# Mutating an antibody Fv against a Paenibacillus DUF2564 protein

The target was a DUF2564 family protein from Paenibacillus.

Target sequence: MAEQNKVTQAVNSVETAHNAVAQAEEHPSDRMLEQAEQSLRHANASVGQAFNTGHTEAASRLNEQLEEDREVLE

Starting Fv, with the heavy chain (HC) and light chain (LC) each numbered sequentially: VH: QVQLQESGPGLVKPSETLSLTCTVSGGSLGIFYWSWIRQPPGKGLEWIGYISHGGRTAYNPSLKSRVTISVDTAKNQFSLNLNSVTAADTAVYYCARSGYNFNPELPGSGELDVWGQGTPVTVSS VL: DIVMTQSPLSLPVTPGEPASMSCRSSQSLLGLFSLHYLDWYLQKPGQSPQLLIYLASNRASGVSDRFSGSGSGTNFTLKISRVEAEDVGVYYCMQSRQKPYTFGPGTKVDIK

A model of the two together, with the target as the first chain:
């Protein structure tokens, strides 16, 4: 129950980060990049919490999604 | 706590395929990237490539046509195949883990925080 | 490919004294999150490399505070505040700013 909430939080934060990255790609600016990076930092922490609570398969898939978004901004 | 160990033949004939396996103990393959690095005798280090838990790969372009990295999650292992070897492929081969940083101020994944002991491979007739 | 260079290539040291070495990249290593994607590794004789410093200035777990990393852009420095005999080996820098990841040629640290 609390562990399922960690997966849900990670999924939501990864989706938020993906949307922020897509916005920064479409509308490039220092402010948009900064907002995308902040969303990625939050998603990274949430995915790590899901991993640390035993949801290793879900965390691994979510982290690969985050890595794809990080590569868009590189 | 996490430990990596390379295994495979130490001698490979020219034109054949070099096959190595890295066994991971004391931890999960998930969330991390799993890398191969090599070091020719008396020389520096060369990054070969990595694989994620889900099978996503990246390879050094200098080796891309000959290299395949794969993962076997059931065995907690990942492997290296290098086709058509020559004497230039003689080296010590290392497996390593790309770290995951849970600190949101330092989100990085490129540093190689755990290494195997290395396995020497000689390519000779 | 980002070319990494290191100087000096050979660094004779006296135990108890400070030591310093540099690493330079052909392109800026500044990347996402305003971090520099530059690591330092030590390969002691007969051993595999071990991580010392990541993201230019952060010590890896278990690494002595005698080691410090600094730098930005294309120019980075590793310092040892008091050299010990166990510090002998080859020090490599590596960039992970872009693929392929590349290492410097190493600085070999030996006792005089």
């Amino acid at each position: 129950m609390a562990e399922q909430n960690k997966v849900t939080q990670a999924v939501n934060s990864v989706e938020t980060a993906h949307n922020a990255v897509a916005q920064a790609e479409e509308h490039p600016s220092d402010r948009m990049l900064e907002q995308a990076e902040q969303s990625l930092r939050h998603a990274n922490a949430s995915v790590g919490q899901a991993f640390n609570t035993g949801h290793t398969e879900a965390a691994s898939r979510l982290n690969e999604q985050l890595e794809e978004d990080r590569e868009v901004l590189e | 706590q996490v430990q990596l160990q390379e295994s495979g033949p130490g001698l490979v004939k020219p034109s054949e395929t070099l096959s190595l396996t890295c066994t991971v103990s004391g931890g999960s393959l998930g969330i991390f990237y799993w890398s191969w690095i090599r070091q020719p005798p008396g020389k520096g280090l060369e990054w070969i490539g990595y694989i994620s838990h889900g099978g996503r790969t990246a390879y050094n372009p200098s080796l891309k046509s000959r290299v395949t990295i794969s993962v076997d999650t059931a065995k907690n292992q990942f492997s290296l195949n290098l086709n058509s070897v020559t004497a230039a492929d003689t080296a010590v081969y290392y497996c390593a883990r790309s770290g995951y940083n849970f600190n949101p101020e330092l989100p990085g994944s490129g540093e190689l925080d755990v290494w195997g002991q290395g396995t020497p491979v000689t390519v000779s007739s | 490919d980002i070319v990494m260079t290191q100087s000096p290539l050979s660094l004779p040291v006296t135990p108890g004294e400070p030591a310093s070495m540099s690493c330079r990249s052909s392109q800026s290593l500044l990347g996402l999150f305003s971090l520099h994607y530059l690591d330092w590794y030590l390969q002691k004789p007969g051993q595999s490399p071990q991580l010392l410093i990541y993201l230019a200035s952060n010590r890896a777990s278990g690494v002595s505070d005698r080691f410090s990393g600094s730098g930005s852009g294309t120019n980075f420095t590793l310092k040892i505040s008091r050299v010990e005999a166990e510090d002998v080996g080859v020090y490599y820098c590596m960039q992970s700013r872009q693929k392929p990841y590349t290492f410097g040629p190493g600085t070999k640290v030996d006792i005089k």

All structures and outcomes here were computed predictions, and no affinity was measured.

## HC G30T, G54E and P104Y

The mutant combining HC G30T, G54E and P104Y came out ahead in the prediction and became the parent sequence. HC G30 had only grazed the target, whereas threonine lay against target T56, E57 and S60. HC E54 exchanged glycine's backbone hydrogen bond to target E64 for bonds to target S60 and the R61 backbone, despite approaching the like charge of E64. HC Y104 rested on target A45, giving up proline's backbone bond to target R41. Filling the space beside the glycines plausibly helped, but no mutation was tested alone.

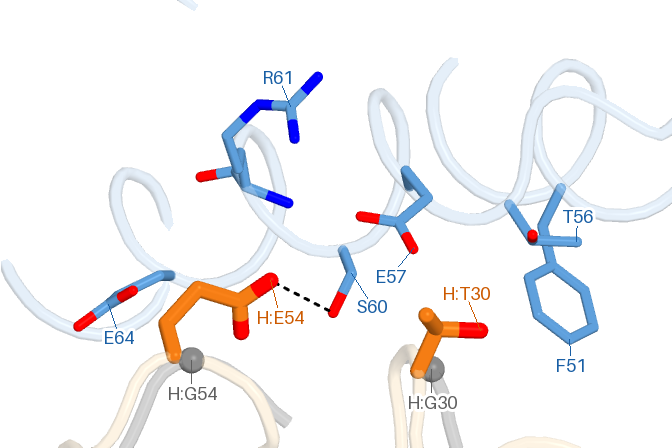
HC G54E and G30T near target T56, E57, S60, R61 and E64, with old side chains gray, new ones orange and target residues blue. Each close-up shows one of several predicted models, with close polar atoms joined by dashes; some don't hold up in repeat predictions, and the text doesn't count them.

## LC L32Q

LC L32Q ranked far worse than the parent sequence. The leucine had nestled among target E37, R70 and L73, and the mutant could not be placed reliably. This patch probably suited a nonpolar group, since even glutamate and arginine offer hydrocarbon stems for packing.

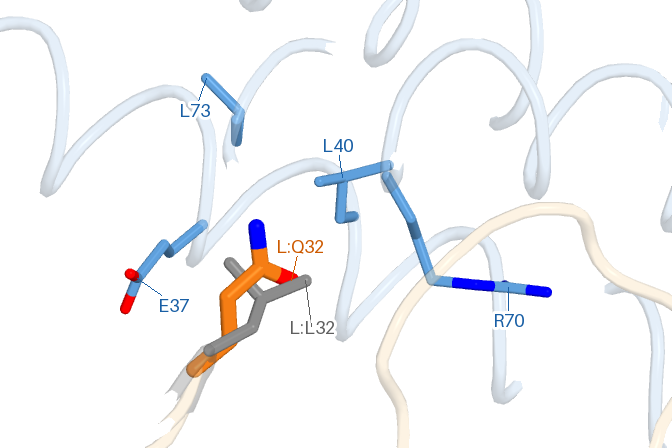
LC L32Q overlaid on the parent pose, beside target E37, L40, R70 and L73.

## HC I31H and E105I with LC L32W

Together, HC I31H, HC E105I and LC L32W were predicted to be severely damaging. HC I31 had contacted target F51, A59 and N63, while HC E105 had leaned on target R41. No dependable complex emerged. A polar histidine or an oversized tryptophan may have fitted poorly where aliphatic side chains had sat, but the effects were inseparable.

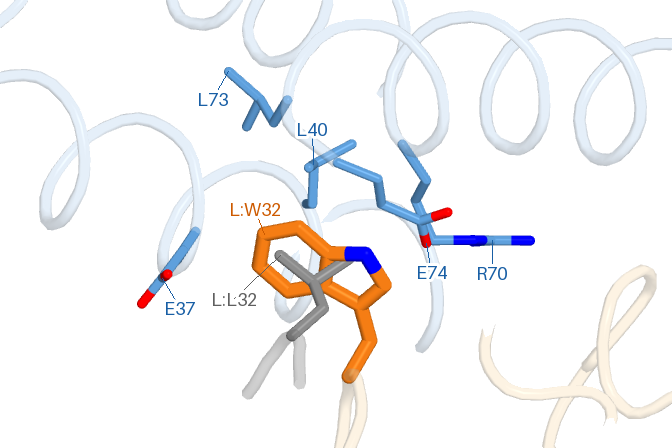
LC L32W beside target E37, L40, R70, L73 and E74.

## HC E54S, R56P and P107M

With HC E54S, R56P and P107M, the mutant fell far behind in the prediction. HC R56 had formed salt bridges with target E68 and E71, which proline could not replace. HC S54 hydrogen-bonded to target E64 but lost the bonds to target S60 and R61. HC M107 extended its packing from target N44 to L66 and R70, apparently too little compensation for the lost polar contacts.

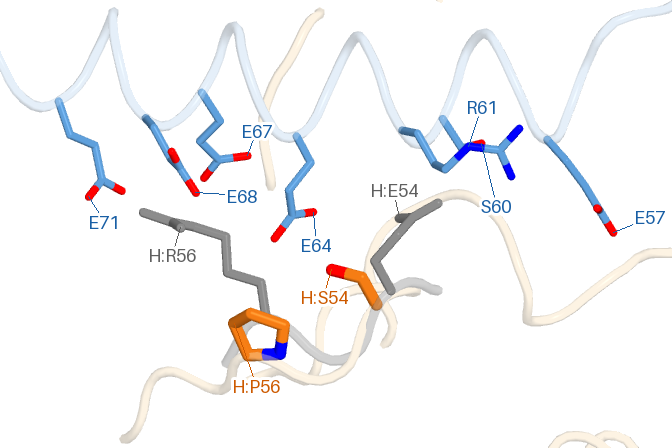
HC E54S and R56P near target S60, R61, E64, E68 and E71.

## HC F102Y and E105L with LC R97F

The combination of HC F102Y, HC E105L and LC R97F ranked much worse. Previously, HC F102 had covered target G48, HC E105 had met target R41, and LC R97 had just brushed target E74. Without a trustworthy model of the mutant complex, the contacts could not identify the cause.

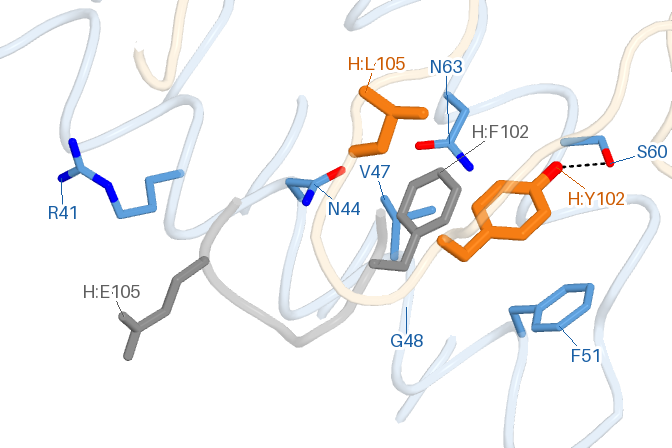
HC F102Y and E105L near target R41, N44, V47, G48 and F51.

## HC T30G, E54N and Y104P

HC T30G, E54N and Y104P were jointly predicted to be very damaging. Glycine surrendered the packing on target T56 and E57, and HC N54 bonded to target E64 instead of S60 and R61. HC P104 still touched target A45, but HC R56 lost its salt bridge to target E68. The pattern suggested that coverage of the helix around target S60 mattered.

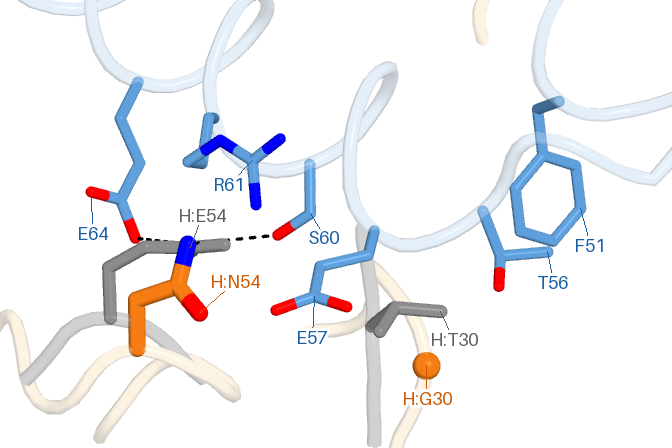
HC E54N and T30G near target T56, E57, S60, R61 and E64.

## HC Y33R and L106N

The mutant carrying HC Y33R and L106N ranked better, and both mutations joined the parent sequence. Where HC Y33 had simply rested against target E67, arginine formed a salt bridge. HC residue 106 made no lasting target contact in either form. Elsewhere, HC S52 gained a hydrogen bond to target E64, as did the HC F102 backbone to target N44. A positive charge facing the acidic row of target E64, E67, E68 and E71 offered a likely explanation, although this pair did not isolate it.

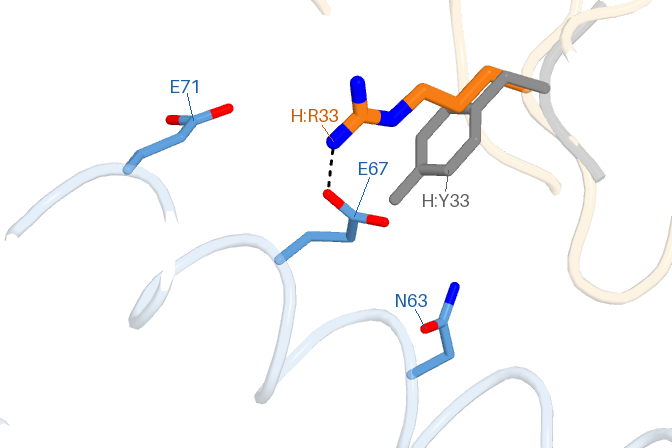
HC Y33R beside target N63, E67 and E71.

## HC T30G with LC L32F and K99H

HC T30G, LC L32F and LC K99H left the mutant far behind in the prediction. LC H99, shorter than lysine and usually neutral, lost the salt bridge to target E71, and HC G30 again withdrew from target T56 and E57. LC F32 kept most of leucine's neighbors, trading target E74 for L40. New packing elsewhere, including HC F32 against target F51, seemingly could not offset the losses.

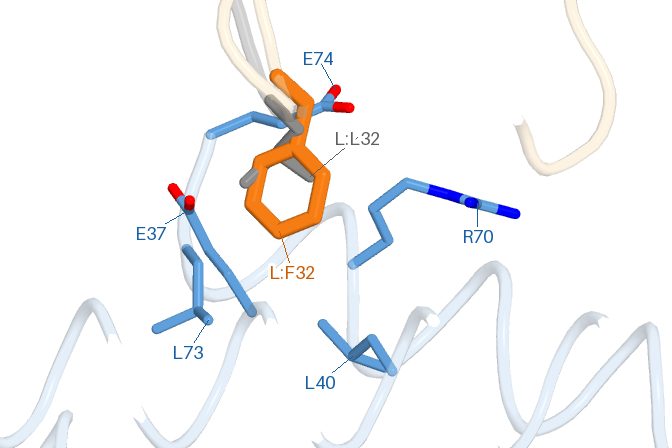
LC L32F among target E37, L40, R70, L73 and E74.

## HC R33Y

The reversion HC R33Y ranked far worse. It removed the salt bridge to target E67 and left no credible binding arrangement. This single mutation supported the value of the arginine and showed that HC L106N alone did not deliver the earlier gain. The contacts did not explain why tyrosine had allowed a defined complex with HC L106 but not with N106.

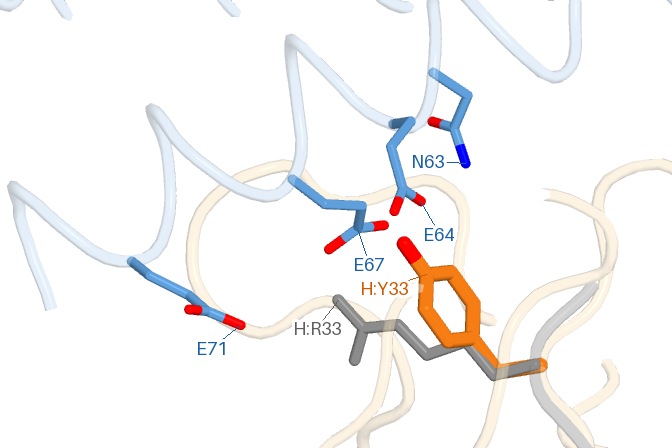
HC R33Y superimposed on the parent pose, near target N63, E64, E67 and E71.

## HC Y104F

HC Y104F came out behind in the prediction. In the parent sequence, the tyrosine by then lay against target N44 and hydrogen-bonded to target R70. Phenylalanine spread across target L40, R41, N44 and R70 but lacked the hydroxyl. The hydrogen bond therefore appeared more valuable than the broader packing.

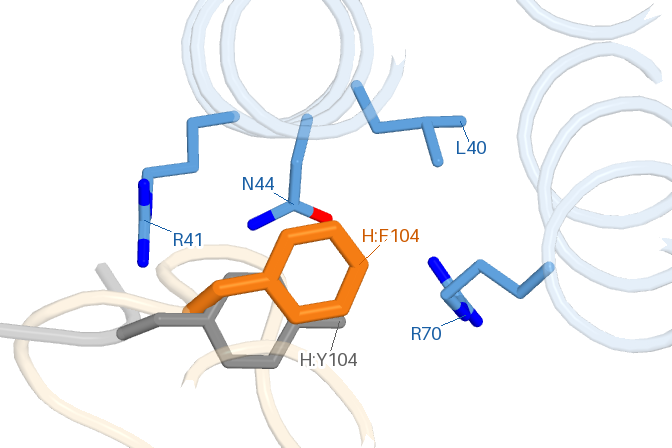
HC Y104F beside target L40, R41, N44 and R70.

## HC R33Y and Y100K

Pairing HC R33Y with Y100K was predicted to be highly damaging. HC R33 had paired with target E67, while HC Y100 had hydrogen-bonded to the side chain and backbone of target N44 and touched target N63. The mutant's position on the target was uncertain. Because R33Y had done comparable harm alone, the result said little about the lysine.

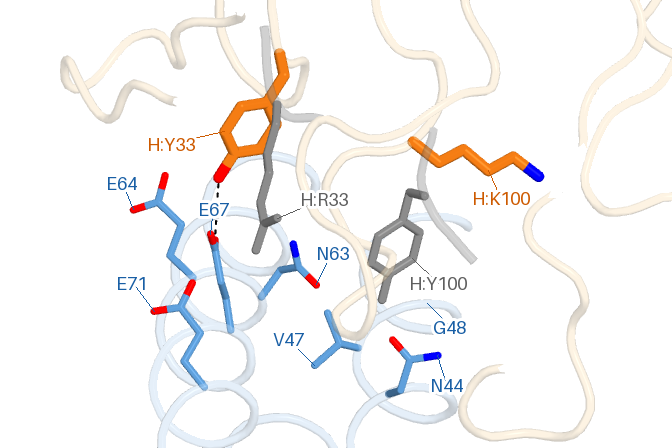
HC Y100K and R33Y near target N44, N63, E67 and E71.

## HC E105L

On its own, HC E105L ranked much worse. The glutamate had only skimmed target R41, whereas leucine settled on target N44 and G48. Meanwhile, HC Y100 lost its bond to the target N44 backbone, the HC N101 backbone lost its bond to N44, and HC F102 left target G48. The leucine seemed to gain its contacts by displacing more useful ones within its own loop.

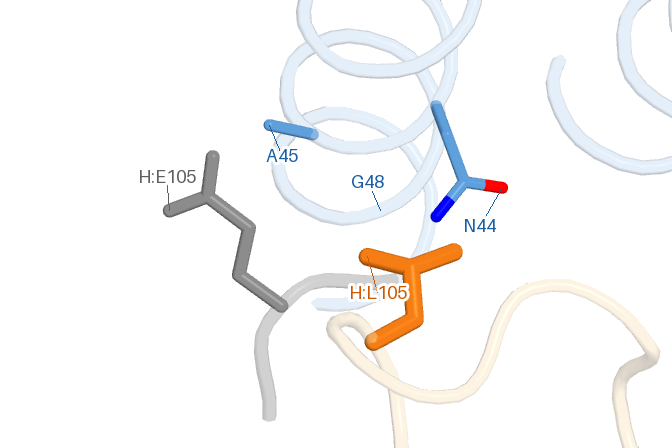
HC E105L near target N44, A45 and G48, with the parent binder overlaid on the mutant pose.

## HC Y100K

HC Y100K alone was predicted to be advantageous and entered the parent sequence. Lysine gave up tyrosine's bond to the target N44 backbone, but hydrogen-bonded to target N44 and N63 and formed a salt bridge with target E67. HC R33 gained a salt bridge to target E71, and HC F102 reached target V47. A flexible cation apparently suited this junction of amides and acids. The earlier double mutant had differed only in lacking HC R33, illustrating how one mutation can mask another's benefit.

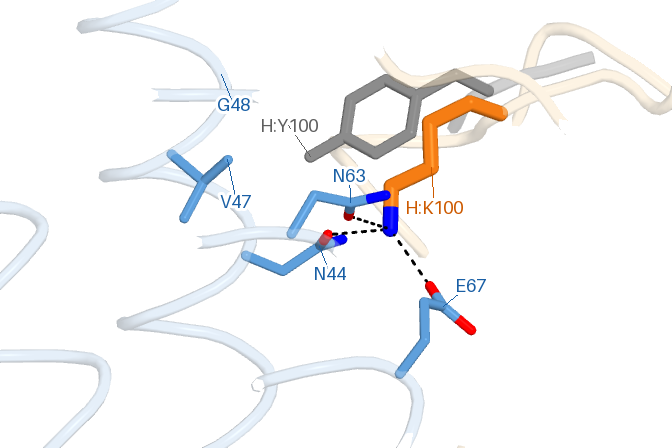
HC Y100K among target N44, V47, G48, N63 and E67.

## HC T30G, F102N and E105G

The prediction put the HC T30G, F102N and E105G mutant far behind. HC F102 had spanned target N44, V47, G48 and F51, HC T30 had contacted target T56 and S60, and HC E105 had scarcely reached target R41. No reliable complex was obtained. Removing an aromatic ring from a largely nonpolar patch was a plausible cause, though the glycines could also have loosened their loops.

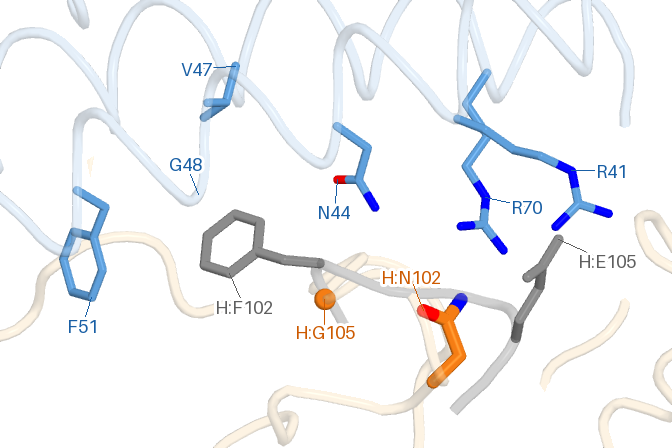
HC F102N and E105G placed on the parent pose, near target R41, N44, V47, G48 and F51.

## HC N101Q

HC N101Q ranked far worse. The asparagine had bonded to target N44 through its backbone, and the mutant yielded no convincing pose. Since glutamine offered the same backbone, the contacts did not explain the loss. The shorter side chain may have helped to shape the loop.

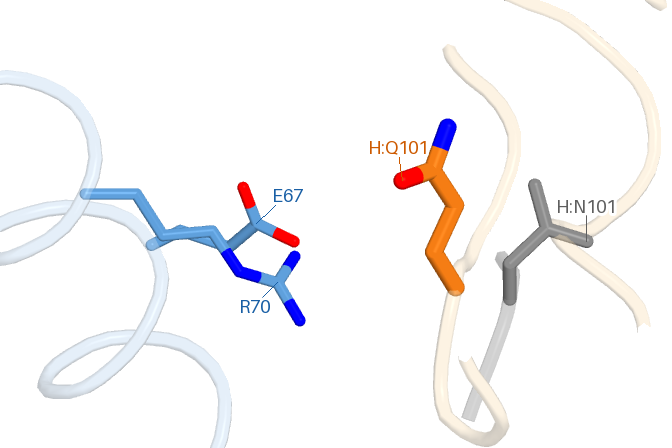
HC N101Q with target E67 and R70.

## HC T30S

HC T30S was predicted to be strongly damaging. Threonine had pressed against target T56 and S60, which serine hardly reached, and HC R33 also lost its salt bridge to target E71. Both side chains carried a hydroxyl, so threonine's methyl group probably supplied the useful fit, consistent with the poor ranking of the mutants that restored glycine here.

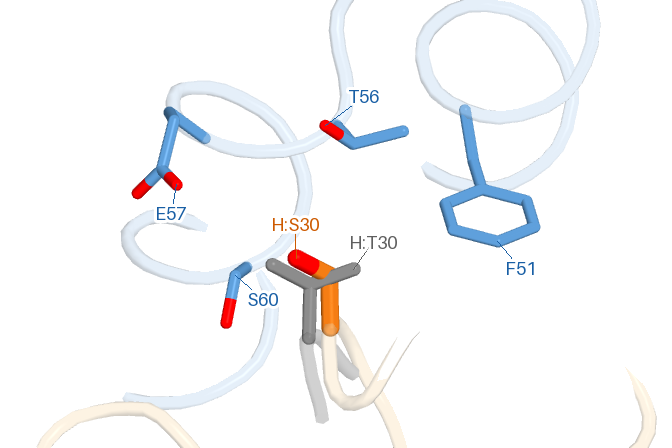
HC T30S beside target F51, T56, E57 and S60.

## The resulting Fv

The best design carried HC G30T, Y33R, G54E, Y100K, P104Y and L106N, with the LC unchanged. It ranked far better than the starting Fv, and its interface was predicted with confidence.

Final sequence: VH: QVQLQESGPGLVKPSETLSLTCTVSGGSLTIFRWSWIRQPPGKGLEWIGYISHEGRTAYNPSLKSRVTISVDTAKNQFSLNLNSVTAADTAVYYCARSGKNFNYENPGSGELDVWGQGTPVTVSS VL: DIVMTQSPLSLPVTPGEPASMSCRSSQSLLGLFSLHYLDWYLQKPGQSPQLLIYLASNRASGVSDRFSGSGSGTNFTLKISRVEAEDVGVYYCMQSRQKPYTFGPGTKVDIK

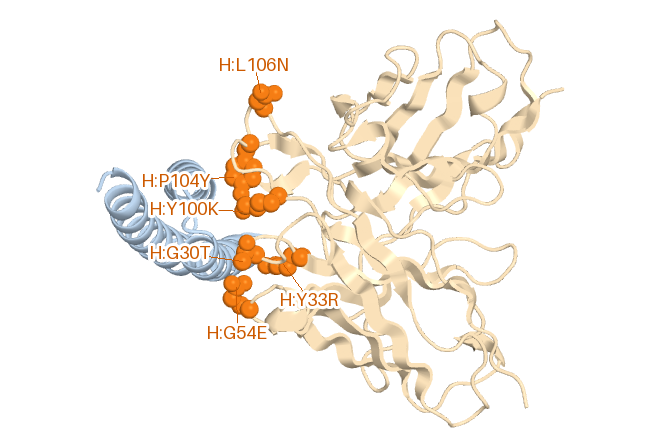
The final complex, with the target pale blue, the binder pale orange and side chains differing from the start shown as orange spheres.

## What the target favored

The predictions favored positive charge along the target's acidic helix face. HC K100 paired with target E67, HC R33 and LC K99 with target E71, and HC R56 with target E64, E68 and E71.

They also favored closely fitted packing: threonine at HC 30 against target T56 and S60, isoleucine at HC 31 near target F51, phenylalanine at HC 102 over target V47 and G48, and leucine at LC 32 beside target L73. Hydrogen bonds completed the interface, from HC Y104 to target R70, HC E54 to target S60 and R61, and the HC 100–102 segment to target N44. Support for HC I31, E54, R56 and F102 and for LC K99 came only from contacts and combined mutations.

The predictions disfavored removing the cationic partners, shrinking HC T30, placing glutamine at LC 32, lengthening HC N101 or deleting the HC Y104 hydroxyl. They also disfavored leucine at HC 105, whose added packing came with the loss of hydrogen bonds to target N44.